# Design review: a minibinder for a clostridial FCP1 homology domain

A tryptophan on a short helical stretch marked this site, with a cluster of acidic loop residues to one side and a largely hydrophobic surface to the other. The target was an FCP1 homology domain-containing protein from Clostridia, possibly a single domain of it, and the binder had 79 residues.

Target sequence: MKALFLDIDGVVCLHNEATGLNWGKGNDDFFDADCCRRLKEIIDITGCKIVLSSSWRLFPESIRLMFKQFKPYGITREDFLGKTPSLQDRGDEILAYIKKHPQIEKFVALDDEEYNSYAFPYGRLLLTKEESGITEMIKNKCIQMLI

Starting binder: MKTLEELEEELREMFKNGDKDPEKIVKIMREIAKLLGYKDIKKHNVKLFRGKEGDKTYYVLMLRKNKKDIIFSIELYEN

This is the structural model for those sequences.
């Protein structure tokens, strides 16, 4: 099985409203459309399952909101394998998930920040820029790393 | 000192009544942050998202300690 460890902020959520309190003056869909379409392409081409590594995983409300944002792109709960446990460092959280799920034979982590884990294989971390997220280049690299 | 449940109920009552005053919301979110062990929460640490479920509109209020880390989230509804 191929796994994609997915962060949300700086990957698909690029709309950082300064304050959230005037959000309703525009669009209720705030995940970046191109990033979400590219994520759907990664899933469709590679057959990967997503493991949520974001702090969005910590609350039922943020998980529900995430799926509502993904819905227009055909990304559903069926595409998700699970979410990482809570430890001190995201790299170690990802490794802990992999250790408990030996069916994962290959993985990529998508994130806009590096980890502090000494054990994490940083060749499997694909870094985005927070202002652009999943670009065409990032999508193609992610597919190359997962195929 | 109010409990987390009491603060959540205050937020629910505010949104139920259409009261989304940013200063009131940030004040309550700072109290929630203190209960969770976080200091120095500013207005920009509070995010409010609007979502849809069919014809219904709902809100998600998030407290972030930084750009990436969500430390509290609550779903809210308006009459």
């Amino acid at each position: 099985m191929k796994a994609l460890f997915l962060d949300i902020d700086g990957v698909v959520c690029l709309h950082n409203e300064a304050t959230g309190l005037n959000w309703g003056k525009g669009n209720d869909d705030f995940f970046d459309a191109d990033c979400c379409r590219r994520l759907k392409e990664i899933i469709d081409i590679t057959g990967c399952k997503i493991v949520l590594s974001s702090s969005w995983r910590l609350f039922p409300e943020s998980i529900r909101l995430m799926f509502k944002q993904f819905k227009p792109y055909g990304i559903t709960r069926e595409d998700f394998l699970g979410k990482t446990p809570s430890l001190q460092d995201r790299g170690d959280e990802i490794l802990a998930y992999i250790k408990k799920h030996p069916q994962i034979e290959k993985f990529v982590a998508l994130d806009d920040e590096e980890y502090n884990s000494y054990a994490f294989p940083y060749g499997r971390l694909l870094l985005t820029k927070e202002e652009s997220g999943i670009t065409e280049m990032i999508k193609n690299k992610c597919i190359q790393m997962l195929i | 000192m109010k409990t987390l449940e009491e603060l959540e109920e205050e937020l629910r009552e505010m949104f139920k009544n259409g009261d989304k005053d940013p200063e009131k919301i940030v004040k309550i979110m700072r109290e929630i942050a203190k209960l969770l062990g976080y200091k120095d929460i500013k207005k920009h640490n509070v995010k409010l998202f609007r979502g849809k479920e069919g014809d219904k509109t709902y809100y998600v209020l998030m407290l972030r300690k930084n750009k990436k880390d969500i430390i509290f989230s609550i779903e809210l509804y308006e009459n």

Every structure and binding outcome described here was predicted by a model, not measured. Each mutant was made from the best design so far, the incumbent, and its substitution was carried forward only if it ranked higher.

## 1. F49I

Binder F49, on the first strand, rested against target F30 and L65. Isoleucine was predicted to be harmless, and the starting design stayed. It reached the same residues, suggesting that this patch needed hydrophobic bulk but no aromatic ring.

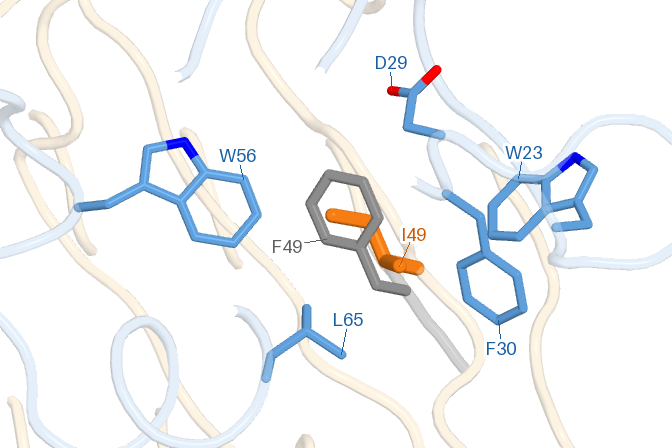
F49I, with the old side chain gray, the new one orange, and target W23, F30, W56 and L65 blue. Only one of the repeated predictions is pictured each time, with dashes for its possible hydrogen bonds; a bond that most other predictions lack is treated as absent in the text.

## 2. H44I

Binder H44 sat in a loop without lasting target contact. The mutant ranked level with the incumbent. Isoleucine found no partner either, and the loss of packing between binder E53 and target K68 carried no apparent cost.

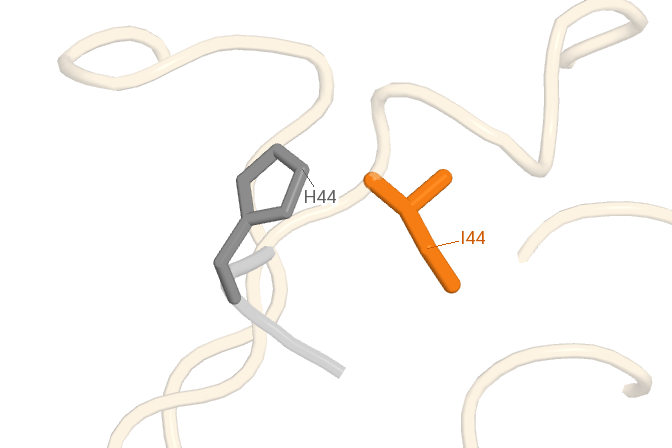
H44I, with the old binder laid onto the new pose and no target residue close enough to draw.

## 3. K67R

Binder K67, in a loop, formed a salt bridge with target E130 and lay against it. Arginine was predicted to stabilize the complex, and this mutant became the incumbent. R67 kept E130 and added salt bridges to target D112 and E113, probably because its broad guanidinium group could span neighboring carboxylates.

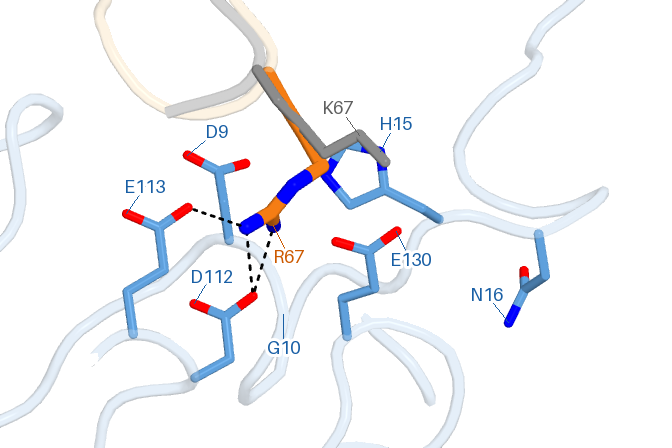
K67R near target D9, D112, E113 and E130.

## 4. N45P

Binder N45 was a loop residue with no regular partner on the target. The predicted effect of proline was negative. It too stayed off the target, although binder F49 gained packing with target C13 and W56, and binder R50 with target D28. Those gains did not explain the result; proline may have strained the loop.

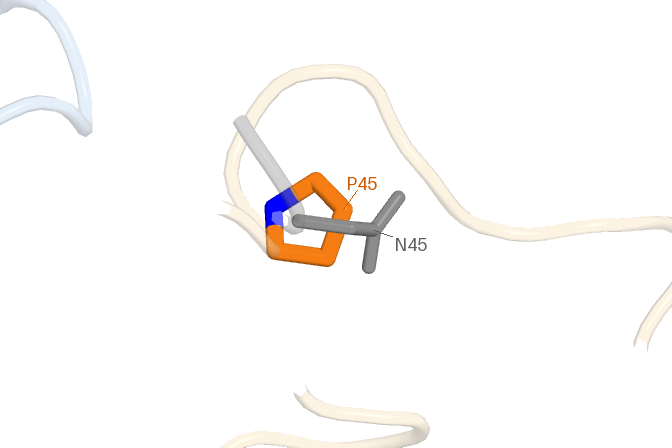
N45P, with no target residue near enough to show.

## 5. I70L

On the third strand, binder I70 touched target S55, W56 and F59 and hydrogen-bonded to S55 through its backbone. Leucine left the ranking essentially unchanged. It lost the S55 packing but preserved the backbone bond and aromatic contacts, which apparently sufficed. Binder K68 also settled against target D9.

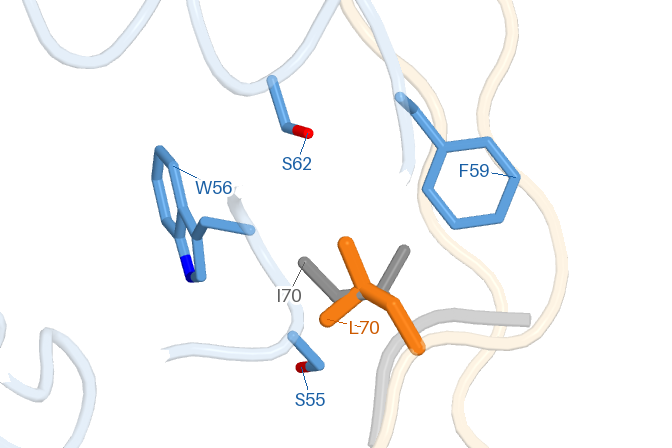
I70L beside target S55, W56, F59 and S62.

## 6. K68Y

Binder K68 formed salt bridges with target D7, D111 and D112, despite the nearby positive charge of target R90. It also touched E113 and made a backbone hydrogen bond to S55. Tyrosine was predicted to destabilize the complex severely. The binder could no longer be placed reliably, probably because a bulky neutral ring could not replace a cation among clustered carboxylates.

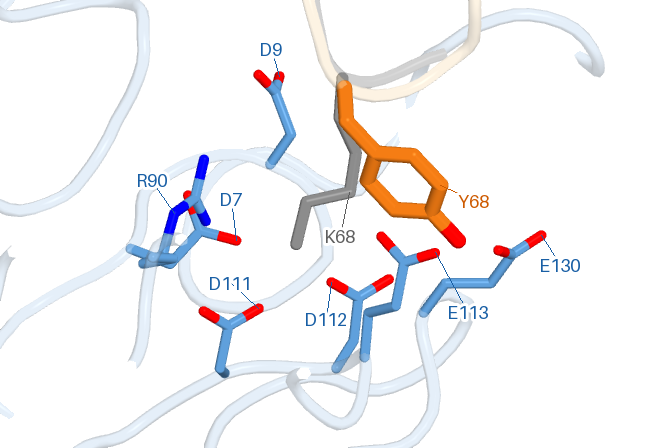
K68Y among target D7, D9, R90, D111, D112 and E113.

## 7. E53T

Binder E53, on the first strand, paired its charge with target K68. The threonine mutant was predicted to bind more weakly. A hydrogen bond to that lysine replaced the salt bridge, and the short, neutral side chain was presumably the poorer partner.

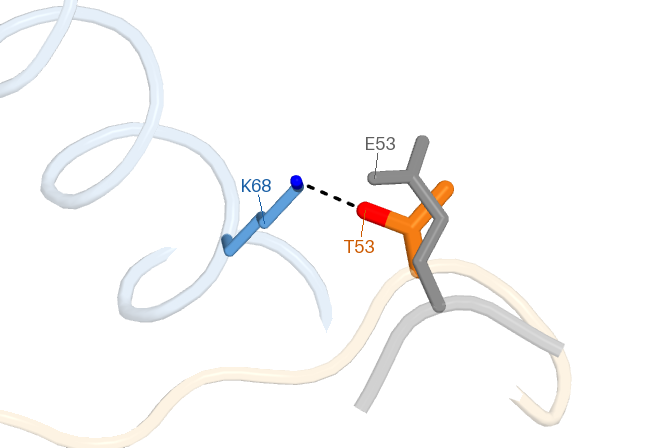
E53T next to target K68.

## 8. I71P

Binder I71, on the third strand, only grazed target F59. With proline, the design ranked far lower, and no dependable pose emerged. So marginal a contact was unlikely to account for this. Proline lacks a backbone NH and more likely disrupted the strand that presented binder I70.

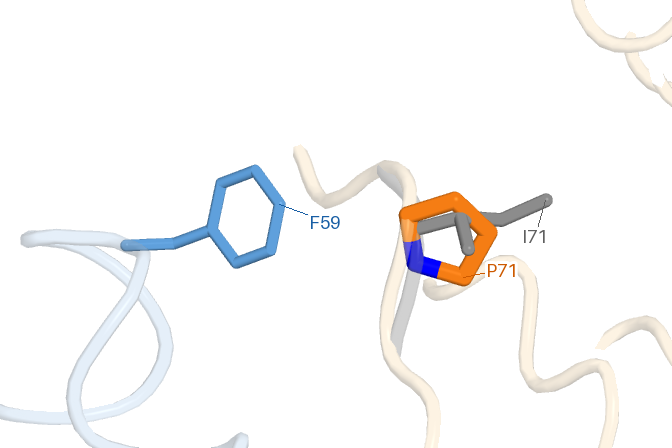
I71P laid onto the earlier design's pose, with target F59.

## 9. V26D

Binder V26 lay in the second helix and made no persistent contact with the target. Aspartate was predicted to be harmful. It made none either, while binder E75 gained a salt bridge to target K68. The contacts left the result unexplained, though the charge may have disturbed the binder's own packing.

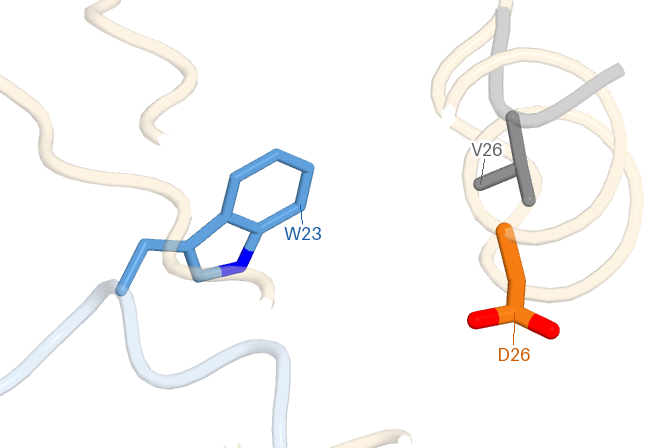
V26D with target W23.

## 10. R50L

Binder R50, on the first strand, formed a salt bridge with target D28 and lay against G24, hydrogen-bonding to its backbone. The predicted effect of leucine was neutral. L50 merely brushed target G26 and D28. Target K68 meanwhile lost its salt bridge with binder E53 and gained a hydrogen bond to the backbone of binder K52. The arginine's contacts appeared dispensable.

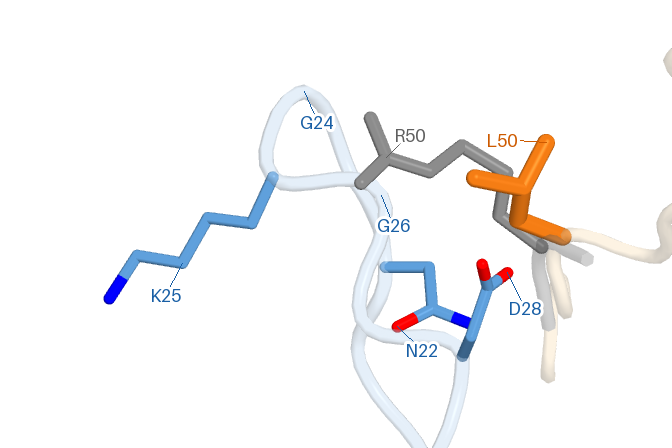
R50L near target G24, K25, G26 and D28.

## 11. S73G

Binder S73, on the third strand, leaned on target F59. Glycine was predicted to destabilize the complex. The position lost its contact, as did binder I70 its packing with target S55 and binder E75 its packing with target E61, although E75 gained a salt bridge to target K68. Removing the beta carbon probably both cost packing and loosened the strand.

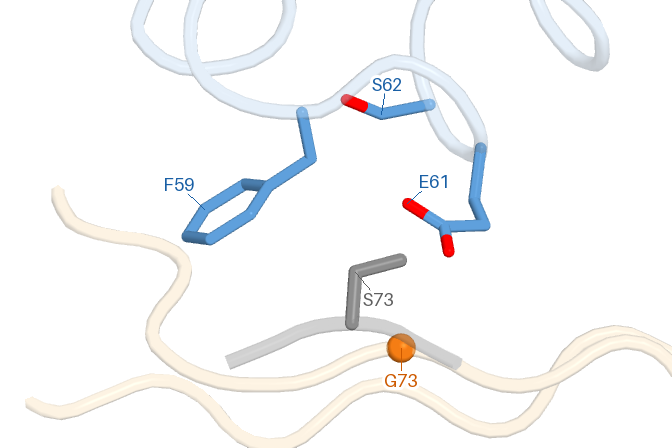
S73G beside target F59, E61 and S62.

## 12. R50E

This substitution reversed the charge of binder R50, the partner of target G24 and D28. The mutant ranked about the same as the incumbent. Glutamate made only glancing contact with D28. Together with the leucine result, this suggested that the salt bridge contributed little, perhaps because water competed for it.

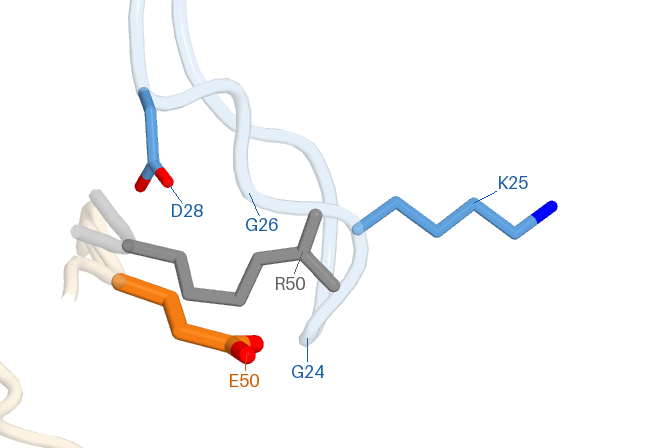
R50E with target G24, K25, G26 and D28.

## 13. F49Y

Tyrosine added a hydroxyl to binder F49, which contacted target F30 and L65. Weaker binding was predicted. Y49 held F30 but lost L65, while binder K68 gained a hydrogen bond to the backbone of target D9. Since isoleucine had kept both partners, the patch seemed to tolerate a new shape better than a polar tip.

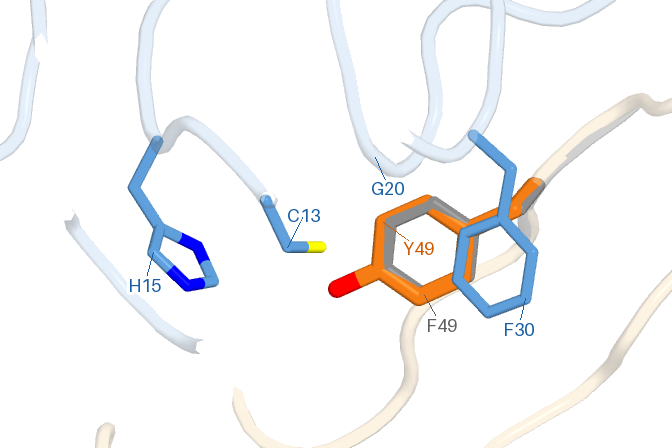
F49Y, with the old binder laid onto the new pose, near target C13, H15, G20 and F30.

## 14. Y58M

Binder Y58, on the second strand, lay along target K68. Methionine was predicted to be harmless but brought no gain. It maintained the contact, implying that a nonpolar surface against the lysine's carbon chain was enough.

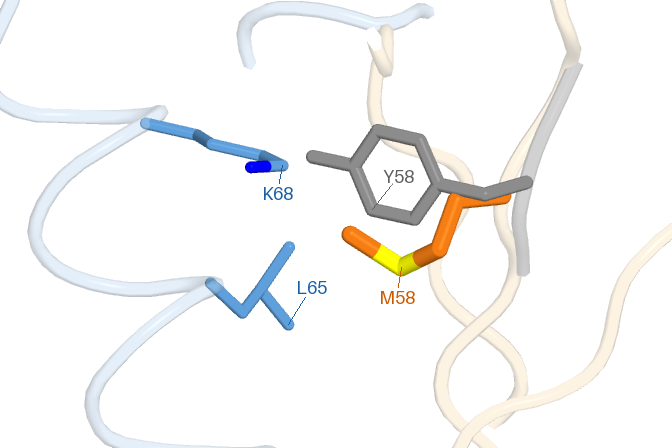
Y58M beside target L65 and K68.

## 15. I70P

Proline replaced binder I70, which bonded to target S55 through its backbone and nestled against S55, W56 and F59. The predicted effect was strongly negative, leaving the binder's placement uncertain. Unlike leucine, proline removes the amide hydrogen and restricts the backbone, which probably spoiled the strand geometry needed to meet S55.

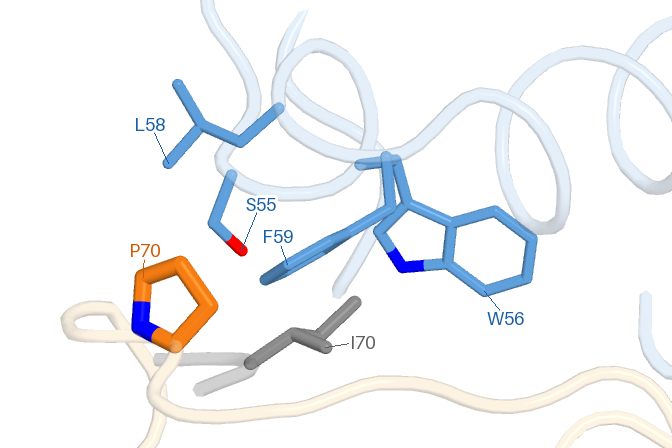
I70P near target S55, W56, L58 and F59.

## 16. M62Q

Binder M62, on the second strand, sat against target W56 and S62. The glutamine mutant was predicted to bind more tightly and became the incumbent, with K67R retained. Q62 traded that packing for a hydrogen bond to target S62. Binder S73 gained packing and a hydrogen bond with target E61, and the backbone of binder K52 bonded to target K68. An amide plausibly suited the target's serine hydroxyl better, though the other changes may have contributed.

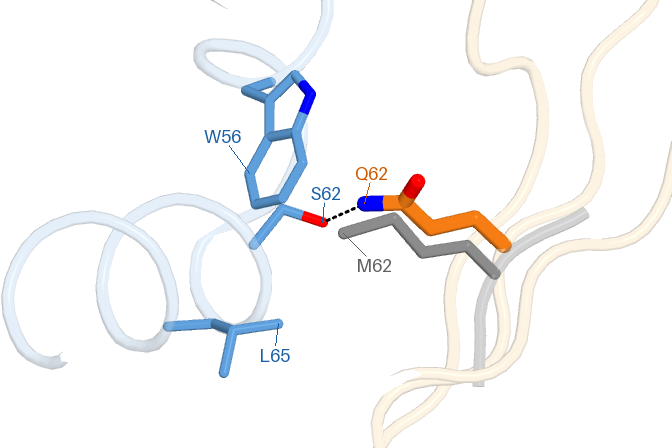
M62Q with target W56, S62 and L65.

## 17. R64Y

Binder R64, on the second strand, formed a salt bridge with target D9. Tyrosine ranked about equally and was not kept. It hydrogen-bonded to target D9 and W56 and rested on D9, which also gained a salt bridge from binder K47. Binder Q62 and R67 added packing with target W56 and E113, respectively, while binder R50 and K52 lost hydrogen bonds to target G26 and K68. Gains and losses apparently balanced.

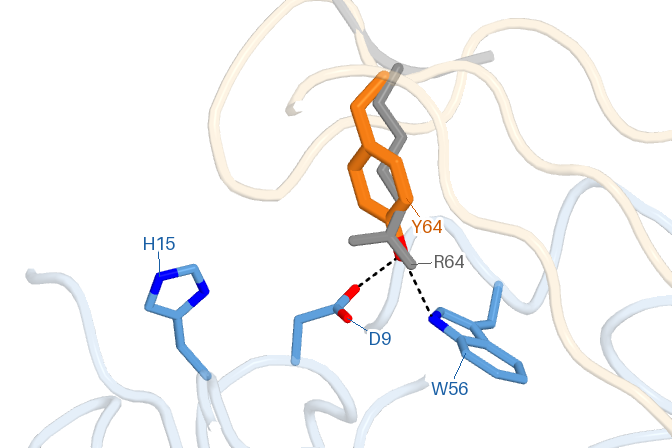
R64Y beside target D9, H15 and W56.

## 18. G51A

Binder G51, on the first strand, scarcely reached target L65. Alanine was predicted to be helpful and joined K67R and M62Q in the incumbent. It only skimmed target L65 and K68, while binder R50 lost its hydrogen bond to the target G26 backbone and binder K52 its packing with target D28. The contacts offered no clear explanation; alanine may have steadied the strand.

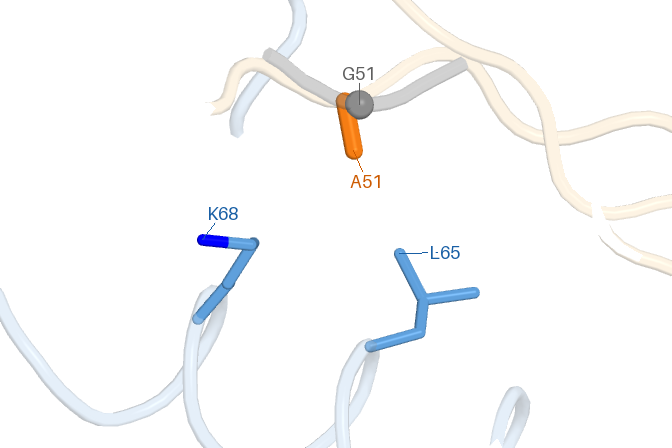
G51A near target L65 and K68.

## 19. S73A

In the incumbent, binder S73 now touched target F59 and E61 and hydrogen-bonded to target S62. The alanine mutant ranked higher and was adopted. A73 kept only the F59 contact. Binder F49 also lost packing with target W56, and binder K52 and I74 lost backbone hydrogen bonds to target K68 and E61. These losses did not explain the gain, but comparison with glycine suggested that the beta carbon mattered and the hydroxyl was expendable.

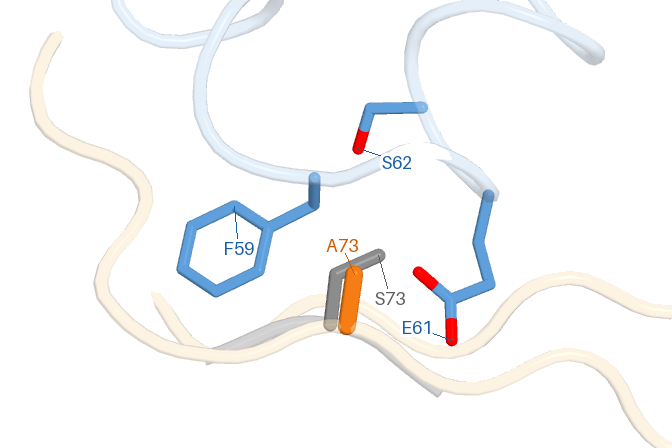
S73A with target F59, E61 and S62.

## What this target wanted from a binder

The best design was K67R+M62Q+G51A+S73A, which ranked far higher than the start and had a confidently predicted interface.

Final binder: MKTLEELEEELREMFKNGDKDPEKIVKIMREIAKLLGYKDIKKHNVKLFRAKEGDKTYYVLQLRKNRKDIIFAIELYEN

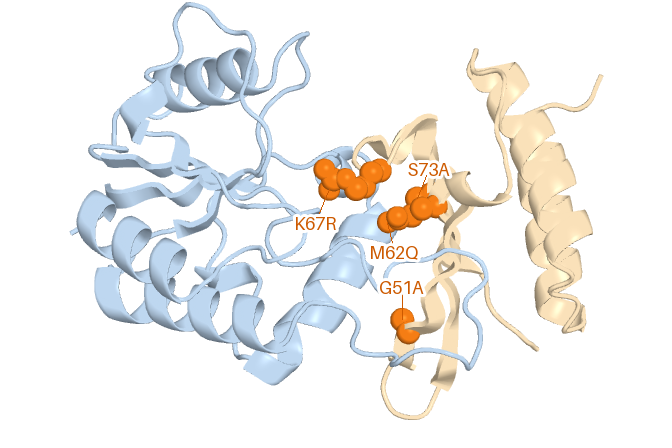
The whole final complex, with the target pale blue, the binder pale orange and the side chains of K67R+M62Q+G51A+S73A as orange spheres.

The predictions favored positive charge facing the acidic cluster: lysine at binder position 68 for target D7, D111 and D112, and arginine at 67 for target D112, E113 and E130. Nearby, they favored isoleucine or leucine at binder position 70, with its backbone bonded to target S55 and its side chain against W56 and F59.

Across the binder's strands, the preferred residues were phenylalanine or isoleucine at 49 for target F30 and L65, glutamate at 53 for target K68, glutamine at 62 for target S62, and alanine at 51 and 73. Binder positions 50, 58 and 64 accepted the alternatives tried.

The predictions argued most strongly against tyrosine in place of binder K68 and proline at 70 or 71. They also disfavored proline at binder position 45, aspartate at 26, tyrosine at 49, threonine at 53 and glycine at 73. Added contacts alone were a poor guide to ranking, and a well-supported binder backbone appeared to matter as well.